# Antibody variants against a ParB-like nuclease domain-containing protein

Target sequence: MAERKINTEIWLKNPRHSNYPAAADYLDLLLPRSRVQKIVAELKKEKTVLKKAKDILRASQLPLLPPENIHVKENIAKVKSGKKLSPVLLVRSERLIIADGYHRVCSIYYLSEDFDIPCRITDNR

Starting Fv, numbered sequentially along the heavy (H:) and light (L:) chains: VH: EVQLQQSGAELVKPGASVKLSCTASGFTFRDSSMHWVKQRPEQGLEWIGRIIPYLGFIKYDPKFQGKATITADTSSNTAYLQLSSLTSEDTAVYYCARNDGLLYWGQGTTLTVSS VL: DIVLTQSQKFMSTSVGDRVSVTCKASQNIDVYLAWYQQKPGQSPKALIYSATDRASGVPDRFTGSGSGTDFTLTISNVQSEDLAEYFCQQNYEAPLTFGGGTKLEIK

Co-folded model of the target and the binder:
């Protein structure tokens, strides 16, 4: 069995630079600023790994957004047109926090719940 | 190991259509996109388009819109390139390629359009 | 469309030499550049992907470098079997595009 690689037809190899400030803005609602800064710094250092869309949703306990959601539709349109999606940013806590990429996870789930999503993951500490 | 086997050389008349095939083995068709590339000696390599067979998502270079039709049959692990309204400009070697971070190329199919 | 320019169409060298083939992109493509070798009468063979990563079975004398807009394929200790044309190719966005190629002649 060959090791699975990031499908660069669909995904950037690394998260866009702008995804880290977006993750920080979301995490600021949940955690103190000093911890958010540490978490984001660690995410920038993490290797990108693959996790299935269905597993991310289950671990986060977040609902699957409807296919009519404008951002979900936008992401599916990007895949169709040959534009790439940015890997997602995750934080381990009591539940998995999707710090950036929730719409992208939902979009890929509609394409296939078993599709791999490149992500970076670190601990909440 | 990934292997791509392309259909044999074609000699066709102007105005006709032709359908070239590319059969893959050694991977699941679901996880890969299949690309078609045209090569002429003085024009180099030109990307025609690609299909993501599992999803049915197709993208063409605008230069080939209307000339090329890409399809796939996931049950036979085969991708197809149909070229319509053939002219001498369509004389070329046509490659299929699997994209898995880099392109794995088939052996090529020579198409000659001649009256 | 993203244009890839290989400024040297032809290069001539000798066995044992070190040569560099360059590729310049018309916009920032990060690391989404590959290098292919095409020997006379054969289909292209992958050498480098993601700008620097060597494909399976490719000798260590082939190295890729660069990011953004400027990329280089370096062949050290050139061998007679390296007689080929070398193409860069971007996989940043569709339509995928190729450089015009650099033909390497071995004396």
């Amino acid at each position: 069995m060959a090791e699975r690689k990031i499908n660069t037809e669909i995904w950037l190899k690394n998260p866009r630079h702008s995804n880290y400030p977006a993750a920080a803005d979301y995490l600021d609602l949940l955690l103190p600023r000093s911890r958010v800064q540490k978490i984001v710094a660690e995410l920038k250092k993490e290797k990108t790994v693959l996790k299935k869309a269905k597993d991310i949703l289950r671990a986060s306990q977040l609902p699957l957004l409807p296919p009519e959601n404008i951002h979900v539709k936008e992401n599916i349109a990007k895949v169709k047109s040959g534009k790439k999606l940015s890997p997602v940013l995750l934080v381990r806590s009591e539940r998995l926090i999707i710090a950036d990429g929730y719409h992208r996870v939902c979009s890929i789930y509609y394409l296939s719940e078993d599709f791999d999503i490149p992500c970076r993951i670190t601990d909440n500490r | 190991e990934v292997q791509l086997q392309q259909s044999g050389a074609e000699l066709v008349k102007p105005g006709a259509s032709v359908k070239l095939s590319c059969t893959a083995s050694g991977f699941t068709f679901r996880d890969s996109s299949m690309h078609w590339v045209k090569q002429r000696p003085e024009q180099g390599l030109e990307w025609i388009g690609r299909i993501i067979p599992y999803l049915g998502f197709i993208k063409y270079d605008p230069k080939f819109q209307g000339k090329a039709t890409i399809t796939a049959d996931t049950s036979s692990n085969t991708a197809y390139l149909q070229l319509s309204s053939l002219t001498s400009e369509d004389t070329a070697v046509y490659y299929c390629a699997r994209n898995d971070g880099l392109l794995y190329w088939g052996q090529g199919t020579t198409l000659t359009v001649s009256s | 469309d993203i244009v890839l320019t290989q400024s040297q169409k032809f290069m001539s060298t000798s066995v044992g030499d070190r040569v560099s083939v360059t590729c310049k992109a018309s916009q920032n493509i990060d690391v989404y550049l590959a290098w292919y070798q095409q020997k006379p009468g054969q289909s292209p063979k992958a050498l480098i992907y993601s700008a620097t990563d060597r494909a399976s079975g490719v000798p260590d004398r082939f190295t890729g470098s660069g990011s953004g807009t400027d990329f280089t394929l370096t062949i050290s200790n050139v061998q007679s079997e390296d007689l080929a044309e070398y193409f860069c190719q971007q996989n940043y966005e569709a339509p995928l595009t190729f450089g015009g190629g650099t033909k390497l002649e071995i004396k």

All structures and binding effects here are computed predictions, not experimental measurements.

## 1. H:Arg50Gln + L:Asn91Ile

H:Arg50 salt-bridges target Glu9 and hydrogen-bonds to the Val79 backbone, while L:Asn91 bonds to Thr8 and Lys84. How do these edits affect recognition?

Prediction: Recognition suffers badly, and no reliable pose emerges. Losing the charge opposite Glu9 may contribute, though either edit could be responsible.

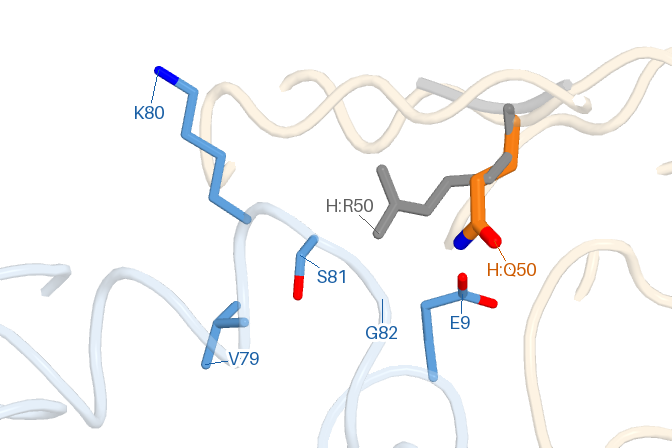
H:Arg50Gln overlaid on the earlier pose, with the old side chain gray, the new one orange, and target Glu9 and Val79 to Gly82 blue. Only one of the repeated predictions is pictured each time, with dashes for its possible hydrogen bonds; the text counts only contacts that most of the models share.

## 2. H:Ile52Arg + L:Ser50Tyr

H:Ile52 makes no lasting contact, and L:Ser50 grazes target Lys13. Is binding tightened or loosened?

Prediction: Much loosened, by the look of it. The antibody cannot be placed with confidence, perhaps because the larger side chains crowd the interface.

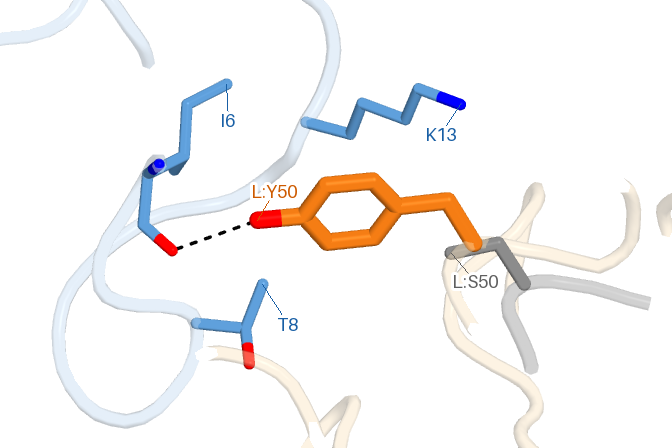
L:Ser50Tyr with target Ile6, Thr8 and Lys13.

## 3. L:Tyr92Leu

L:Tyr92, in CDR-L3, only brushes target Lys84. Does this variant bind more tightly than the best design so far?

Prediction: Yes, far more tightly, and the edit is kept. Leucine itself just skims Leu12, Gly82 and Lys84, but L:Ala94 now packs on Gly82 and forms a backbone-to-backbone hydrogen bond with it. Removing the ring probably lets the loop settle closer.

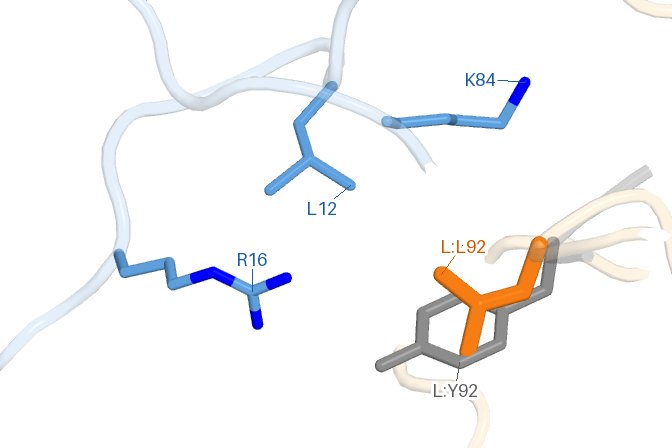
L:Tyr92Leu with target Leu12, Arg16 and Lys84.

## 4. H:Pro53Ile + L:Tyr32Glu

H:Pro53 has no steady contact. L:Tyr32 packs against target Leu12 and Lys13 and bonds to the latter's backbone. What happens to recognition?

Prediction: Recognition improves, and both edits carry forward. L:Glu32 retains the Leu12 packing and backbone bond and adds a salt bridge to Lys84, while H:Ile53 stays clear of the target. An acid plausibly suits this lysine-rich patch, although neither edit is tested alone.

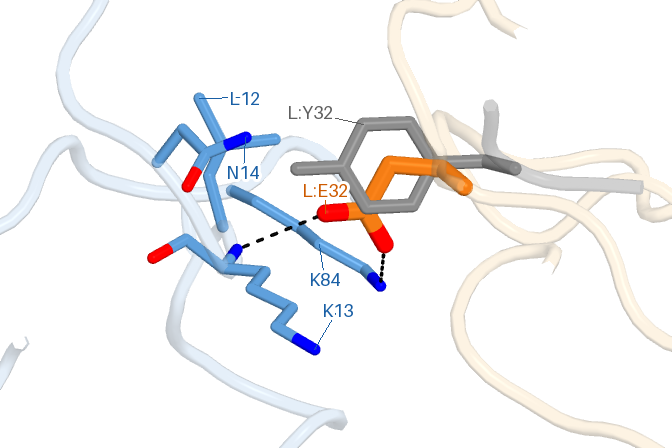
L:Tyr32Glu with target Leu12, Lys13, Asn14 and Lys84.

## 5. H:Phe57Met + H:Gly101Leu

H:Phe57 rests on target Val79, Lys80 and Leu111, and H:Gly101 brushes Thr8. Does binding tighten or loosen?

Prediction: It appears to loosen greatly. H:Met57 packs only on Lys80, H:Arg50 loses its bond to Val79, and H:Leu101 adds no real contact. A flexible chain may cover this hydrophobic patch less well than a broad ring.

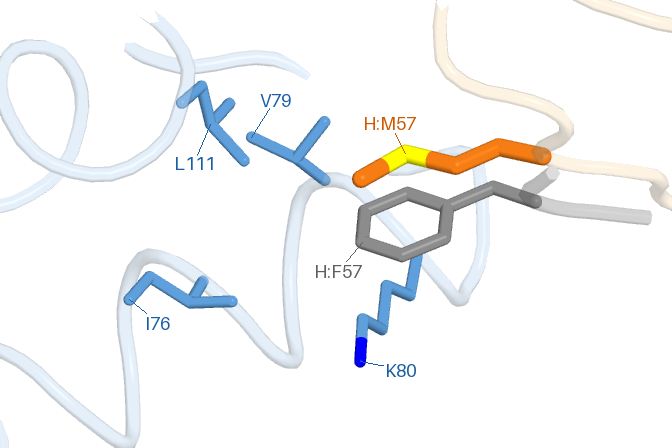
H:Phe57Met with target Ile76, Val79, Lys80 and Leu111.

## 6. H:Tyr54Pro + H:Gly101Asp

H:Tyr54 packs against target Phe115, while H:Gly101 lies at the edge of Thr8. Is this variant a tighter binder than the best design so far?

Prediction: No, about as tight, so it is not adopted. H:Asp101 gains a salt bridge to Lys5, and H:Pro54 only grazes Phe115. The effects may cancel, or both may be small.

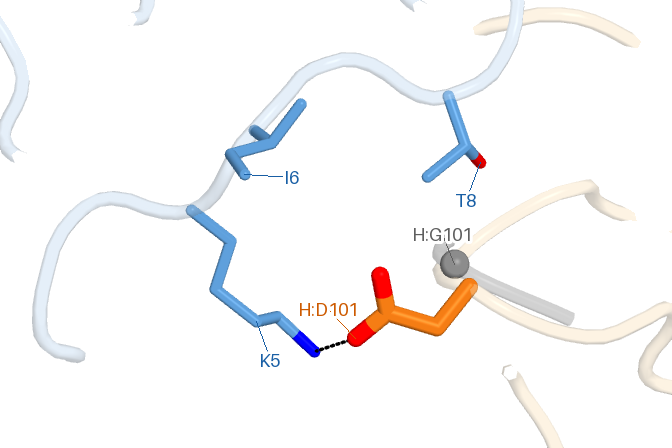
H:Gly101Asp with target Lys5, Ile6 and Thr8.

## 7. H:Gly101Asn

H:Gly101, in CDR-H3, has just its glancing contact with target Thr8. How does asparagine affect recognition?

Prediction: Recognition looks essentially the same, and glycine stays. H:Asn101 skims Lys5, Ile6 and Thr8, suggesting room for a side chain but little to grip.

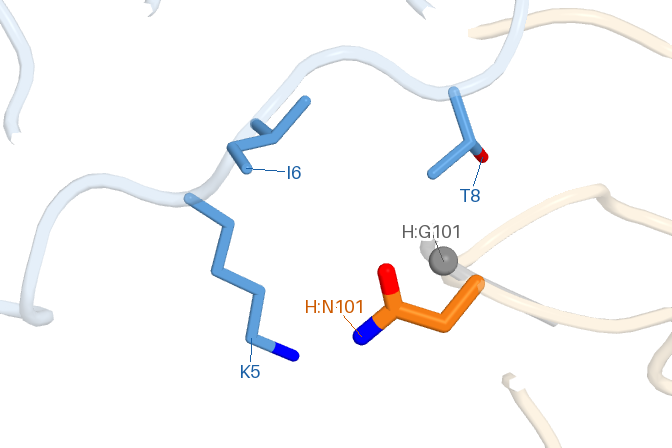
H:Gly101Asn with target Lys5, Ile6 and Thr8.

## 8. H:Asn99Asp + L:Asp53Asn

H:Asn99 hydrogen-bonds to target Thr8 and Glu9, and L:Asp53 salt-bridges Lys13. Is binding tightened or loosened?

Prediction: Sharply loosened, it seems. H:Asp99 loses both bonds and sets a negative charge beside Glu9, while neutral L:Asn53 gives up the salt bridge. Both changes probably spoil the charge match.

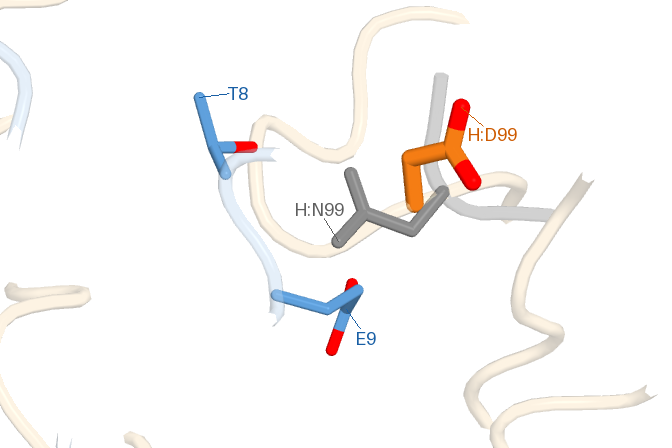
H:Asn99Asp with target Thr8 and Glu9.

## 9. H:Phe57Leu + H:Gly101Ser

H:Phe57 spans target Val79, Lys80 and Leu111, whereas H:Gly101 hardly reaches Thr8. Does this variant bind more tightly than the best design so far?

Prediction: No, far less tightly. H:Leu57, like methionine, keeps only Lys80, and the H:Arg50 bond to Val79 disappears again. H:Ser101 makes only light contacts, much like the tolerated asparagine, so the missing ring is the likelier cause.

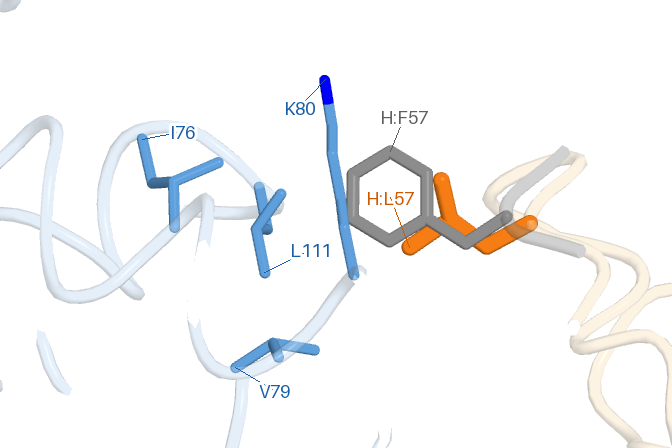
H:Phe57Leu with target Ile76, Val79, Lys80 and Leu111.

## 10. H:Asn99Asp + L:Asp30Arg

H:Asn99 bonds to target Thr8 and Glu9, and L:Asp30 to Asn14. What do these edits do to recognition?

Prediction: Recognition suffers heavily, even though L:Arg30 packs on Leu12 and Arg16 and bonds to the Pro15 backbone. H:Asp99 again faces Glu9. Two large losses sharing this edit point to repulsion between the acids, without isolating it.

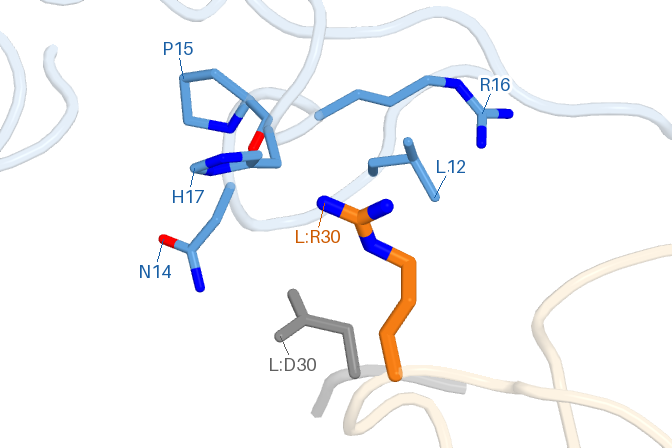
L:Asp30Arg with target Leu12 and Asn14 to His17.

## 11. L:Asp30Leu + L:Ala94Leu

L:Asp30 hydrogen-bonds to target Asn14, while L:Ala94 holds Gly82 through packing and a backbone bond. Does binding tighten or loosen?

Prediction: Seemingly neither, and the edits are set aside. L:Leu30 trades the Asn14 bond for packing on Leu12. L:Leu94 preserves both Gly82 interactions, consistent with a contact that relies mainly on the backbone.

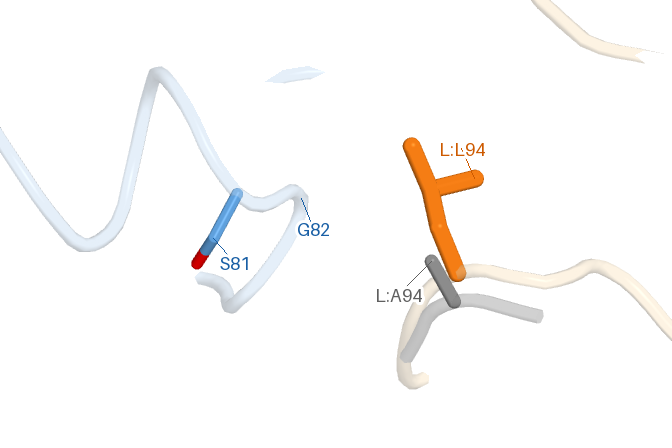
L:Ala94Leu with target Ser81 and Gly82.

## 12. H:Arg50Gly + H:Ile52Val

H:Arg50 links target Glu9 to the Val79 backbone, and H:Ile52 now packs on Glu9. Is this variant a tighter binder than the best design so far?

Prediction: No, it is less tight. H:Val52 still packs on Glu9, but H:Gly50 loses both of arginine's interactions. H:Lys59 takes over the salt bridge, which may soften the loss.

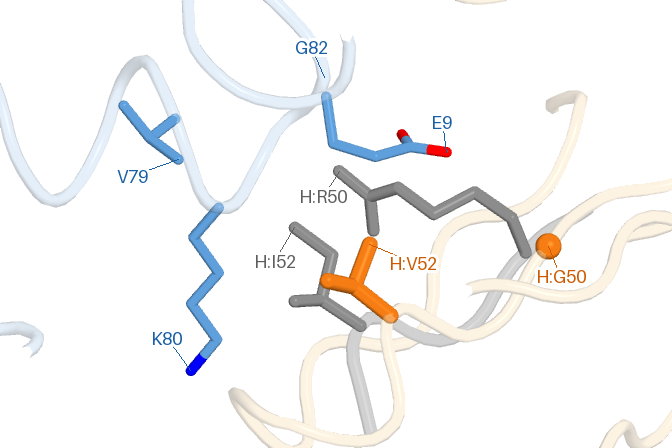
H:Arg50Gly + H:Ile52Val with target Glu9, Val79, Lys80 and Gly82.

## 13. H:Tyr54Pro + L:Leu33Phe

H:Tyr54 leans on target Phe115, and L:Leu33 has no lasting target contact. How is recognition affected?

Prediction: Recognition improves, and both edits are kept. Neither new residue steadily touches the target, so contacts do not explain the gain. Changes in loop shape or internal packing are possible.

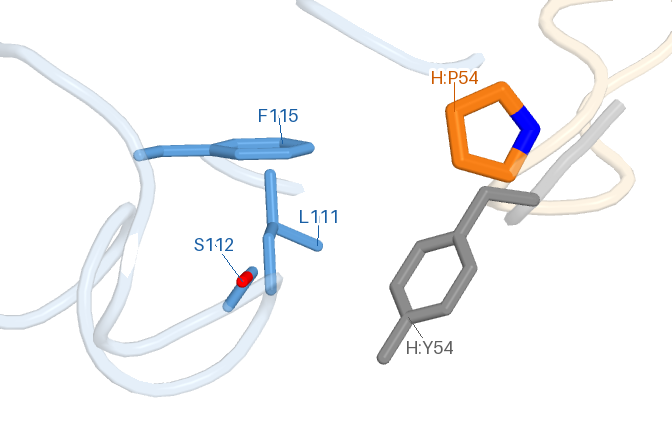
H:Tyr54Pro with target Leu111, Ser112 and Phe115.

## 14. H:Ser33Leu + L:Glu93Tyr

H:Ser33 sits against target Glu9, and L:Glu93 skims Gly82 and Lys83. Is binding tightened or loosened?

Prediction: Considerably loosened, by the look of it. H:Leu33 packs on Glu9 and Ile10, but Glu9 loses its hydrogen bond from H:His35 and its packing with H:Ile52. Leucine may crowd this polar site, though L:Tyr93, which only grazes Gly82, also removes an acid near target lysines.

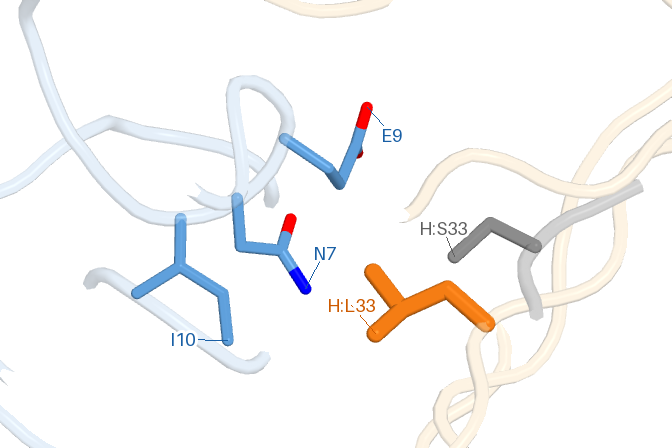
H:Ser33Leu with target Asn7, Glu9 and Ile10.

## 15. H:Asp31Lys + L:Asn91Tyr

H:Asp31 makes no steady contact, while L:Asn91 bonds to target Lys84 through its own backbone. Does this variant bind more tightly than the best design so far?

Prediction: No, about as tightly, and it is not retained. H:Lys31 stays off the target and L:Tyr91 keeps the backbone bond, which may explain the tolerance.

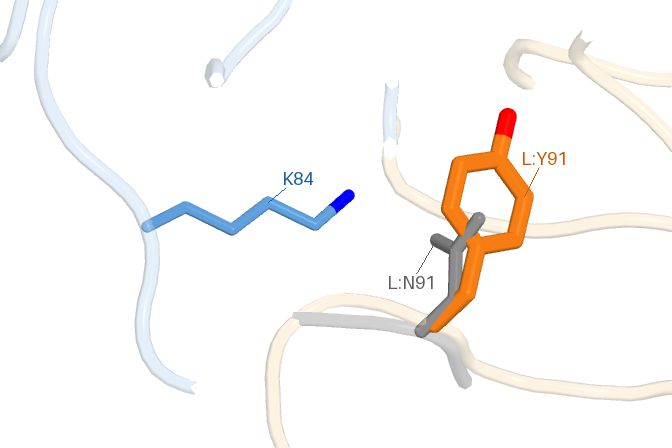
L:Asn91Tyr with target Lys84.

## What the predictions favor

The best design overall is variant 13, carrying H:Pro53Ile + H:Tyr54Pro + L:Tyr32Glu + L:Leu33Phe + L:Tyr92Leu. Its interface is confidently modelled, and it is predicted to bind far better than the start.

Final sequence: VH: EVQLQQSGAELVKPGASVKLSCTASGFTFRDSSMHWVKQRPEQGLEWIGRIIIPLGFIKYDPKFQGKATITADTSSNTAYLQLSSLTSEDTAVYYCARNDGLLYWGQGTTLTVSS VL: DIVLTQSQKFMSTSVGDRVSVTCKASQNIDVEFAWYQQKPGQSPKALIYSATDRASGVPDRFTGSGSGTDFTLTISNVQSEDLAEYFCQQNLEAPLTFGGGTKLEIK

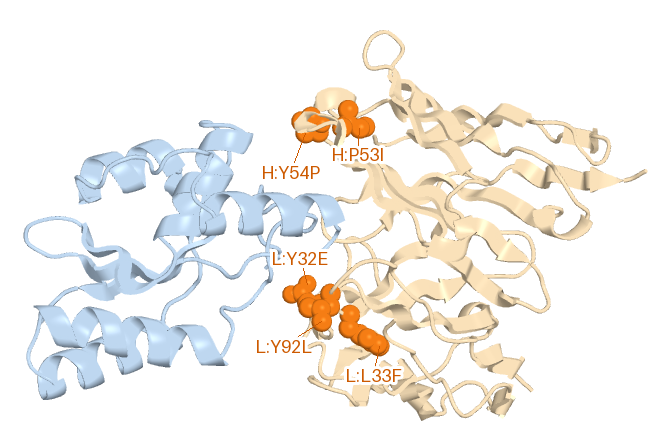
The final complex, with the target pale blue, the binder pale orange and side chains that differ from the start as orange spheres.

Around target Glu9, the predictions favor positive H:Arg50, hydrogen-bonding H:His35 and H:Asn99, and small H:Ser33. The hydrophobic surface of Val79, Leu111 and Phe115 suits aromatic H:Phe57 alongside H:Leu55. Target Lys84 and Lys13 suit the acids L:Glu32 and L:Asp53. Leucine is preferred to tyrosine at L:92, apparently helping the L:94 backbone meet Gly82.

The predictions argue against an acid at H:99, bulk at H:33, and loss of the H:50 charge or H:57 ring, although all of these lessons come from paired edits.